Variants of an antibody Fv against the plastocyanin-like domain of human coagulation factor V

The target was the plastocyanin-like domain of human coagulation factor V: TQKTFDKQIVLLFAVFDESKSWSQSSSLMYTVNGYVNGTMPDITVCAHDHISWHLLGMSSGPELFSIHFNGQVLEQNHHKVSAITLVSATSTTANMTVGPEGKWIISSLTPKHLQAGMQAYIDIKNC

The starting Fv, with its heavy chain (HC) and light chain (LC) each numbered sequentially, was: VH: QVQLVQSGAEVKKPGASVKVSCKAFGYTFDIDLIHWVRQAPGQGLEWVGWILMFAGITNYAQKFQGRVTMTRDTSISTAYMELSRLRSDDTAVYYCARYDFDSRGLDIWGQGTMVTVSS VL: DIQMTQSPSSVSASVGDRVTIACRASESINNNLNWYQQRPGKAPQLLIYAASSLQSGVPSRFSGSGSGTDFTLTINSLQPEDFATYYCQQSNLSSLTFGGGTKLEIK

Structure prediction before any mutation:
Amino acid sequence: TQKTFDKQIVLLFAVFDESKSWSQSSSLMYTVNGYVNGTMPDITVCAHDHISWHLLGMSSGPELFSIHFNGQVLEQNHHKVSAITLVSATSTTANMTVGPEGKWIISSLTPKHLQAGMQAYIDIKNC
Amino acid sequence: QVQLVQSGAEVKKPGASVKVSCKAFGYTFDIDLIHWVRQAPGQGLEWVGWILMFAGITNYAQKFQGRVTMTRDTSISTAYMELSRLRSDDTAVYYCARYDFDSRGLDIWGQGTMVTVSS
Amino acid sequence: DIQMTQSPSSVSASVGDRVTIACRASESINNNLNWYQQRPGKAPQLLIYAASSLQSGVPSRFSGSGSGTDFTLTINSLQPEDFATYYCQQSNLSSLTFGGGTKLEIK
Repeated sequence: TQKTFDKQIVLLFAVFDESKSWSQSSSLMYTVNGYVNGTMPDITVCAHDHISWHLLGMSSGPELFSIHFNGQVLEQNHHKVSAITLVSATSTTANMTVGPEGKWIISSLTPKHLQAGMQAYIDIKNC
Repeated sequence: QVQLVQSGAEVKKPGASVKVSCKAFGYTFDIDLIHWVRQAPGQGLEWVGWILMFAGITNYAQKFQGRVTMTRDTSISTAYMELSRLRSDDTAVYYCARYDFDSRGLDIWGQGTMVTVSS
Repeated sequence: DIQMTQSPSSVSASVGDRVTIACRASESINNNLNWYQQRPGKAPQLLIYAASSLQSGVPSRFSGSGSGTDFTLTINSLQPEDFATYYCQQSNLSSLTFGGGTKLEIK
């Protein structure tokens, strides 16, 4: 049984080896929902929505994801948090009461993730 | 009244393929992570893999790599598992189950689909 | 893969008894351990998640404990509907694994 939310949103943070390159050696891909370099289409939500965020981390090796929702406050286990730590091959859920109108970044601030553009954008509208 | 309903039992010969469906009722399936788990007669539970419904991203147990394909059709709230090059030790009940992201448990299971592989 | 070793493989008990079932992981899984009940001919049902949290609708006579590598399911005051097979499961998304099961039979 799920709690009542205005939206439920899944984000998969993944680091995977690009296999089957026709002529290149393997390289690591840093993605959010399969998109690289922050190219995921904006996530549009309404101000003051109640959102349940389902966050998954996947990689071939040990990886730590330090996920930040810039400009927003998350709640996890009845505690307000500024960041979500996620190890590879796990998931967690964090809740949000969306703040005022604006556009904000969601990113993994682990240095190599940040350098690779492992990020997405939340676009908050007045509805 | 949320439930997962699977396709009916199948009898197959060695070397054939089978495709099992798993349809959600009472809600829209579009964000779920669906696992497939099998159980040979008189045996325990064995994980086959999962599919993330909205993106079609999959992860398979190493034992099944190259023989299993998981797909979905979100427009009809249905996940599929196809197992190829069947052999007699693939005889089992195949379950689909919903993964709960917070508890990390499989909180809703289909009724199971018996697949029998015999010559 | 993380191997899950479950003991005993079967136990015979009477209504009203207290039963404990053990599960050991081959490496630390913190509290990422679930328990399932499977009645004959039925799909498994989630019983305990996060090592010790009861799934909604599960009677309070069930309890789970442990962290790291050693986990226990306890059933206080067995009821007739509790005679089933119980599985532990670690939930690493790269490779989920189940224990071999414990069949709880009526004495």

All structures and binding effects described here were predicted by computation, and none was measured.

The first mutant carried HC F101S in CDR-H3, where Phe101 had packed against target Val10, His54, Leu56 and Ser91 and made a backbone hydrogen bond to Ser91. Its predicted affinity was far lower than that of the starting design, which remained the current lead. No reliable binding mode emerged, suggesting that the ring had anchored the loop on the target's strands.

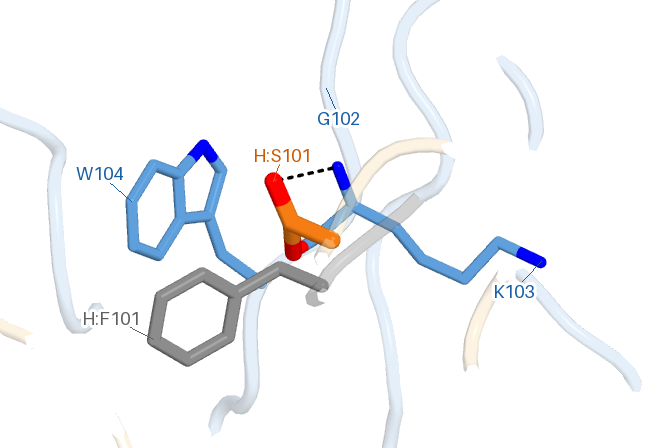
HC F101S near target Gly102, Lys103 and Trp104, with the old binder superimposed on the new pose (old side chain gray, new side chain orange, target residues blue). Here and below, any dashes link polar atoms that lie close in one sampled model; the text counts only contacts that most of the models share.

HC I31N replaced a CDR-H1 isoleucine that rested on target Gln8. Following this edit, the modelled complex was about equally stable, and the current lead was kept. Asn31 hydrogen-bonded to the backbone of target Gln8, so a polar contact may have compensated for the lost packing.

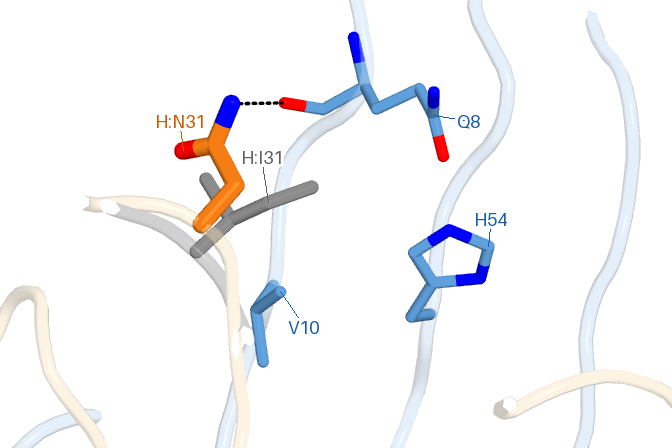
HC I31N with target Gln8, Val10 and His54.

HC R104K altered a CDR-H3 arginine that lay against target Thr90 and hydrogen-bonded to the backbone of target Ser91. The predicted grip on the target tightened, and this mutant became the current lead. Lys104 kept the hydrogen bond but gave up the packing. No contact was gained, so the contacts did not explain the improvement.

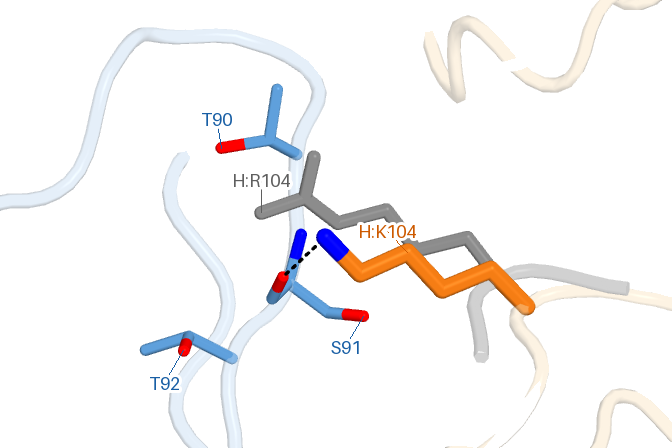
HC R104K with target Thr90, Ser91 and Thr92.

LC S94R lengthened a CDR-L3 residue that had only grazed target Met58 and Ala89. Computed affinity was similar to that of the current lead, and the edit was not retained. Arg94 packed against target Ala89 and hydrogen-bonded to target Ser88 and the Ser59 backbone. The cost of ordering and desolvating a long, charged side chain may have cancelled these gains.

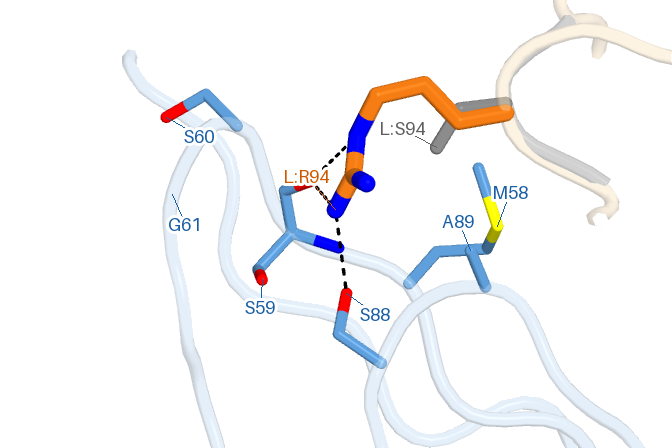
LC S94R with target Met58, Ser59, Ser88 and Ala89.

LC S94L placed a hydrophobic residue at the same lightly engaged position. After this edit, the complex was predicted to be less stable than with the current lead. Leu94 contacted target Leu56, Ala89 and Thr90 and took over the backbone hydrogen bond to Ala89 from LC Leu93, which also lost target Leu56. The new leucine appeared to displace its neighbour from a more favorable arrangement.

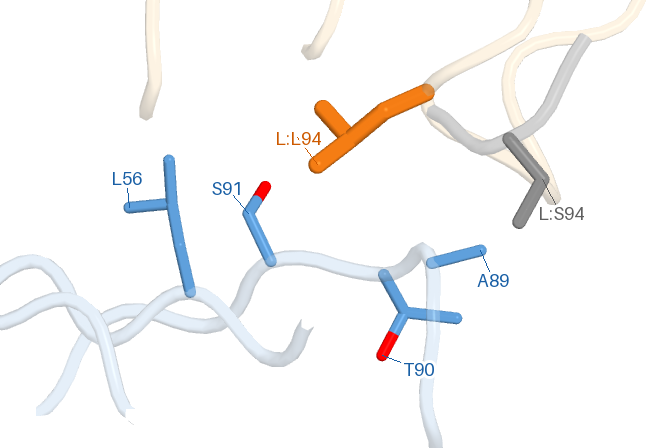
LC S94L with target Leu56, Ala89, Thr90 and Ser91, the old binder superimposed on the new pose.

HC F101T exchanged the ring covering target Val10, His54 and Leu56 for a small, branched polar group. The modelled grip loosened relative to the current lead. Thr101 hydrogen-bonded to target His54 and Thr93 and touched Leu56 and Ser91, but did not reach Val10, and HC Lys104 lost its hydrogen bond. The added polar contacts were probably a poor substitute for buried aromatic surface.

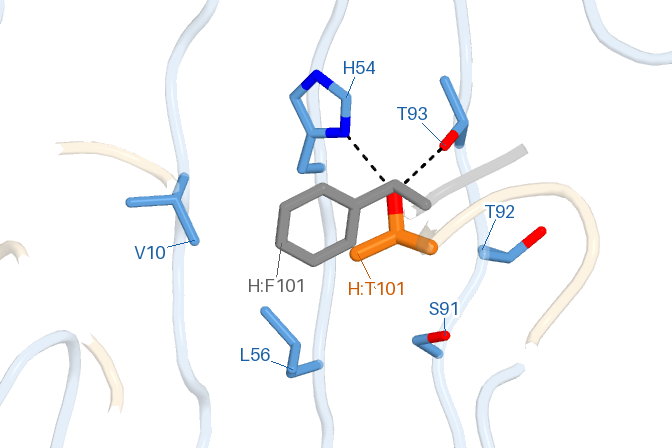
HC F101T with target Val10, His54, Leu56, Ser91 and Thr93.

LC S91Y enlarged a CDR-L3 serine in marginal contact with target Ala89. The mutant had a predicted affinity similar to that of the current lead and was set aside. Tyr91 engaged the target no more than serine had, which plausibly explained the tolerance, although some HC contacts shifted.

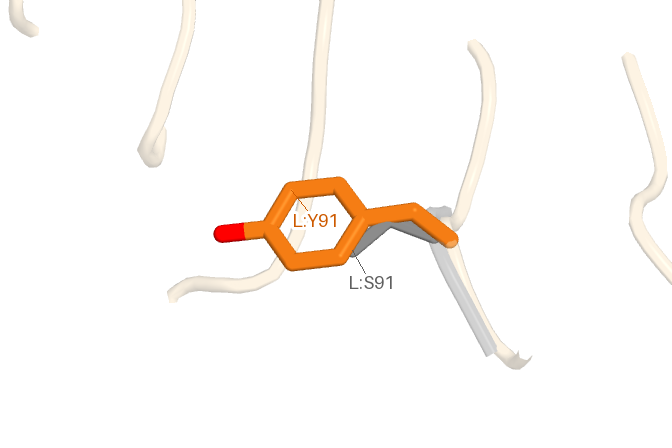
LC S91Y, with no target residue near enough to be drawn.

HC W50M/LC S91L changed both the CDR-H2 tryptophan lying on target Met58 and the serine at the fringe of target Ala89. Following these edits, the computed complex was less stable. HC Met50 still met target Met58, while LC Leu91 remained peripheral. Loss of the broad indole surface was a likely cause, but the two effects could not be separated.

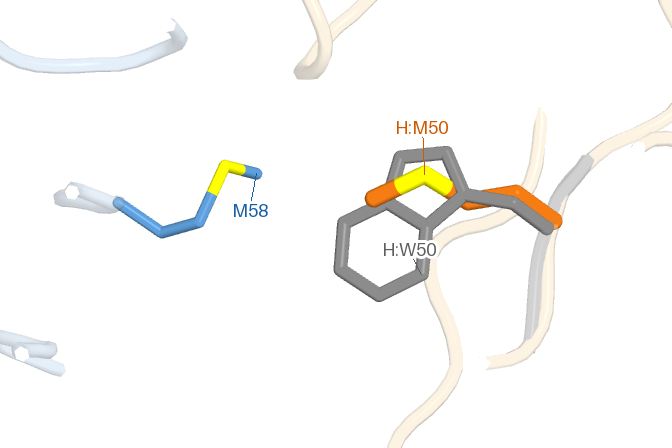
HC W50M with target Met58.

HC N59M/LC S91F replaced a CDR-H2 asparagine and the CDR-L3 serine, which only brushed target Met58 and Ala89, respectively. The mutant's predicted hold on the target weakened. Neither new side chain made closer contact, so hydrophobic bulk was added without engaging the target. The contacts did not reveal which edit was responsible.

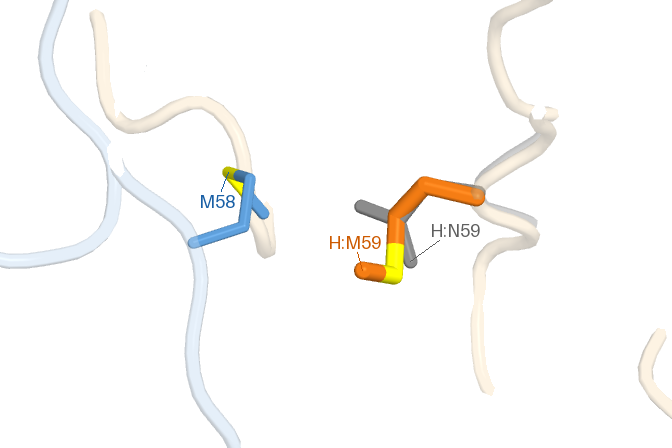
HC N59M with target Met58.

HC I57Y introduced a ring in CDR-H2, where isoleucine had packed against target Leu12 and Asn33. Predicted affinity was lower than for the current lead. Tyr57 reached target Leu12, Ala14, Phe16 and Met58 but left Asn33, while HC Leu52 shifted from target Val10 to Leu56 and LC Leu93 lost target Leu56. The ring may have won its contacts at the expense of the surrounding fit.

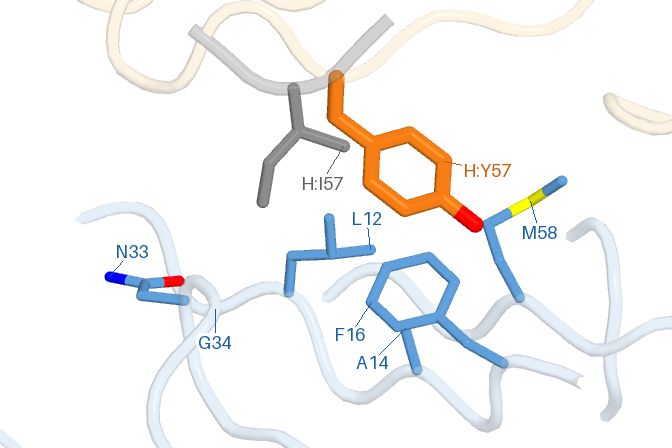
HC I57Y with target Leu12, Ala14, Phe16, Asn33 and Met58.

HC Y99K removed a CDR-H3 tyrosine that both packed against and hydrogen-bonded to target Ser91. With this edit, the modelled complex was far less stable. Lys99 preserved a hydrogen bond to that serine but not the packing, suggesting that the rigid ring mattered or that a charge was poorly accommodated there.

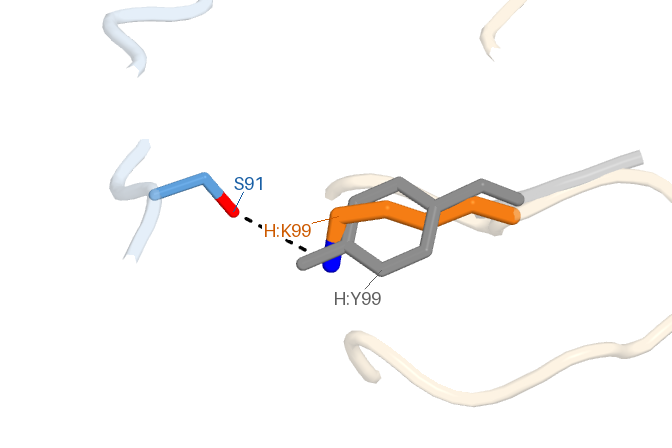
HC Y99K with target Ser91.

HC Y99L/D102S replaced the same tyrosine together with a CDR-H3 aspartate that scarcely reached target Thr93. The computed grip loosened greatly. Ser102 made a backbone hydrogen bond to target Thr93, but Leu99 hardly contacted target Ser91, and HC Lys104 lost its bond to that residue. Loss of the tyrosine was the likelier cause given Y99K, although D102S was not examined alone.

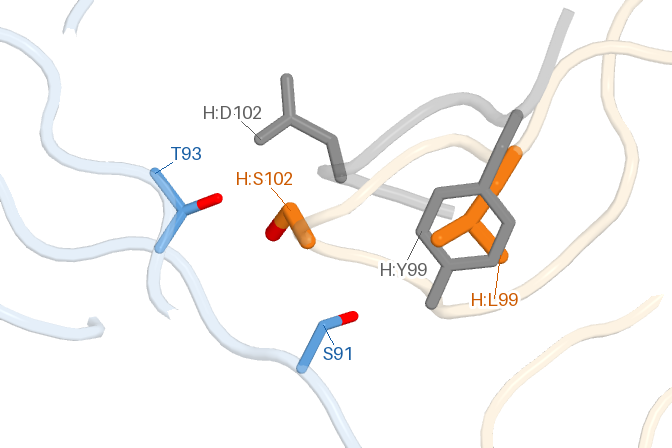
HC Y99L/D102S with target Ser91 and Thr93.

HC F101W/LC S91G enlarged the ring over target Val10, His54 and Leu56 and removed the side chain skirting target Ala89. Predicted affinity was higher, and both edits joined HC R104K in the current lead. HC Trp101 packed against target Val10, His54 and Ser91, while LC Gly91 stayed marginal. The indole may have covered the strands better, and glycine may have given it room, but neither edit could be credited individually.

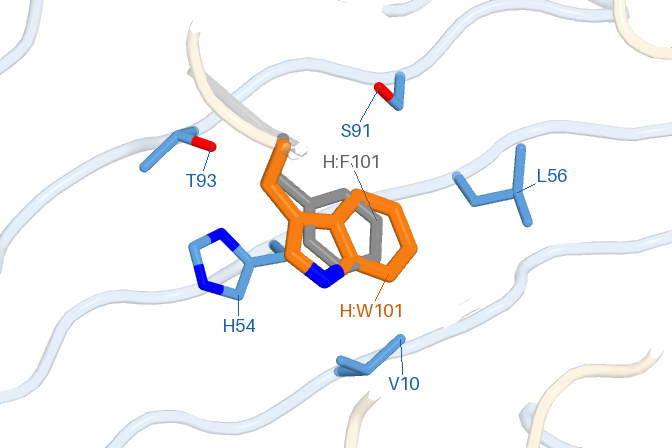
HC F101W with target Val10, His54, Leu56, Ser91 and Thr93.

HC I57L changed the branching of the side chain on target Leu12 and Asn33. The resulting complex was predicted to be about as stable as that of the current lead, and isoleucine was kept. Leu57 retained both contacts and added target Gly34, consistent with a site suited to a medium-sized aliphatic residue.

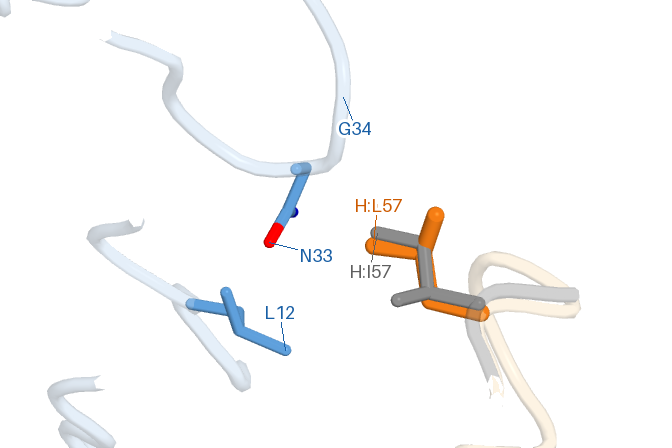
HC I57L with target Leu12, Asn33 and Gly34.

HC Y99Q substituted a neutral amide for the tyrosine hydrogen-bonded to target Ser91. The predicted grip loosened sharply, and the Fv could not be placed on the target with confidence. Since glutamine can also form hydrogen bonds, this again pointed to a need for the ring's shape and rigidity.

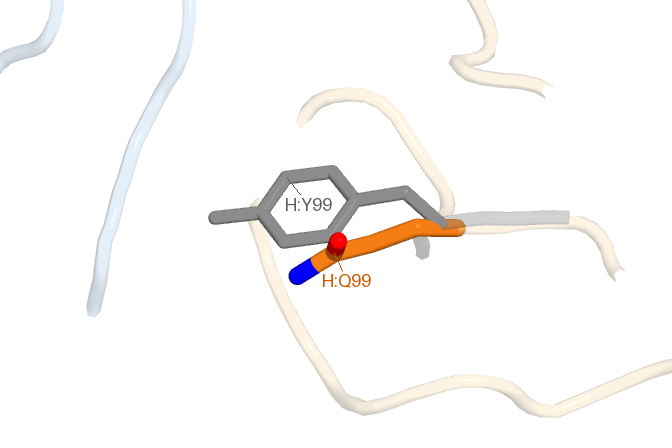
HC Y99Q, with the old binder superimposed on the new pose and no target residue near enough to be drawn.

HC W50L shrank the residue that, in the current lead, spanned target Leu56 and Met58. This mutant's computed affinity was lower. Leu50 made no persistent target contact, and HC Ile57 lost target Asn33. Leucine was probably too short to reach the hydrophobic patch that the indole had covered.

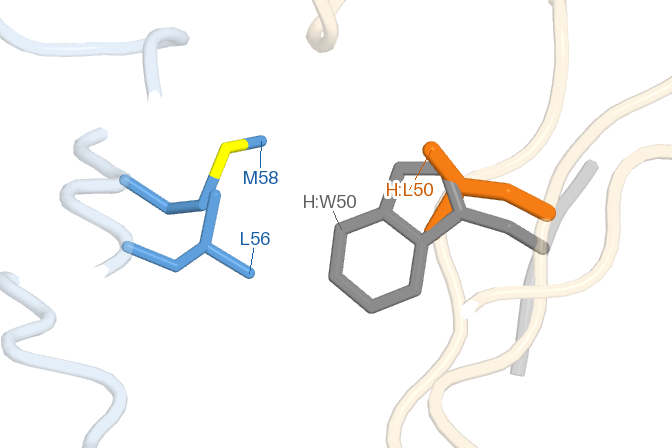
HC W50L with target Leu56 and Met58.

HC F54S removed a CDR-H2 ring that leaned on Asn33 in a target loop. Following this edit, the modelled complex was more stable, and the mutant became the current lead. Ser54 only grazed target Val10, so the contacts offered no direct explanation. A small polar residue may have suited this location better than a hydrophobic ring beside an amide.

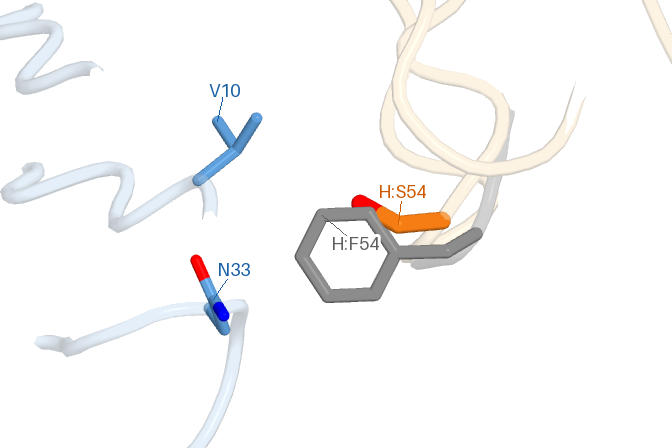
HC F54S with target Val10 and Asn33.

HC I31V shortened the isoleucine that now touched target Gln8 and Val10. The predicted grip neither tightened nor loosened appreciably, and the current lead stood. Val31 kept target Gln8 but lost Val10, a contact that apparently contributed little from this position.

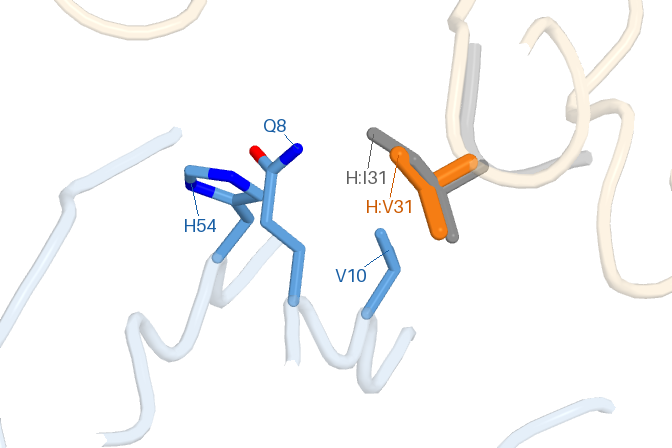
HC I31V with target Gln8, Val10 and His54.

The best design overall combined HC F54S/F101W/R104K with LC S91G. It had a confidently modelled interface and was predicted to bind far better than the starting Fv. Its sequence was: VH: QVQLVQSGAEVKKPGASVKVSCKAFGYTFDIDLIHWVRQAPGQGLEWVGWILMSAGITNYAQKFQGRVTMTRDTSISTAYMELSRLRSDDTAVYYCARYDWDSKGLDIWGQGTMVTVSS VL: DIQMTQSPSSVSASVGDRVTIACRASESINNNLNWYQQRPGKAPQLLIYAASSLQSGVPSRFSGSGSGTDFTLTINSLQPEDFATYYCQQGNLSSLTFGGGTKLEIK

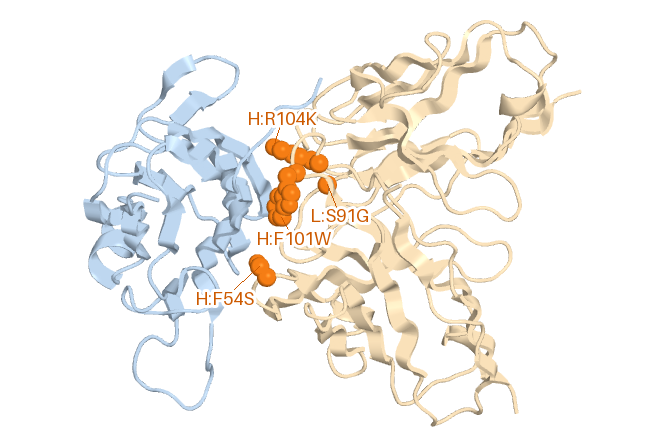
The whole final complex, with the target pale blue, the binder pale orange and the side chains that differ from the start shown as orange spheres.

Taken together, the predictions favored a binder that laid aromatic side chains across the target's strands: tyrosine at HC 99, hydrogen-bonded to target Ser91; a large ring at HC 101 over target Val10 and His54, best as tryptophan paired with LC Gly91; and tryptophan at HC 50 on target Leu56 and Met58. Around these, they favored isoleucine or leucine at HC 57 against target Leu12, lysine over arginine at HC 104, and serine over phenylalanine at HC 54. HC Leu52, on target Val10 and Leu12, and LC Leu93, backbone-bonded to target Ala89, completed the interface but were never varied, whereas HC 31 tolerated both asparagine and valine. The predictions disfavored non-aromatic residues at HC 50, 99 and 101, as well as tyrosine at HC 57 and leucine at LC 94, both of which gained contacts while disturbing those of their neighbours.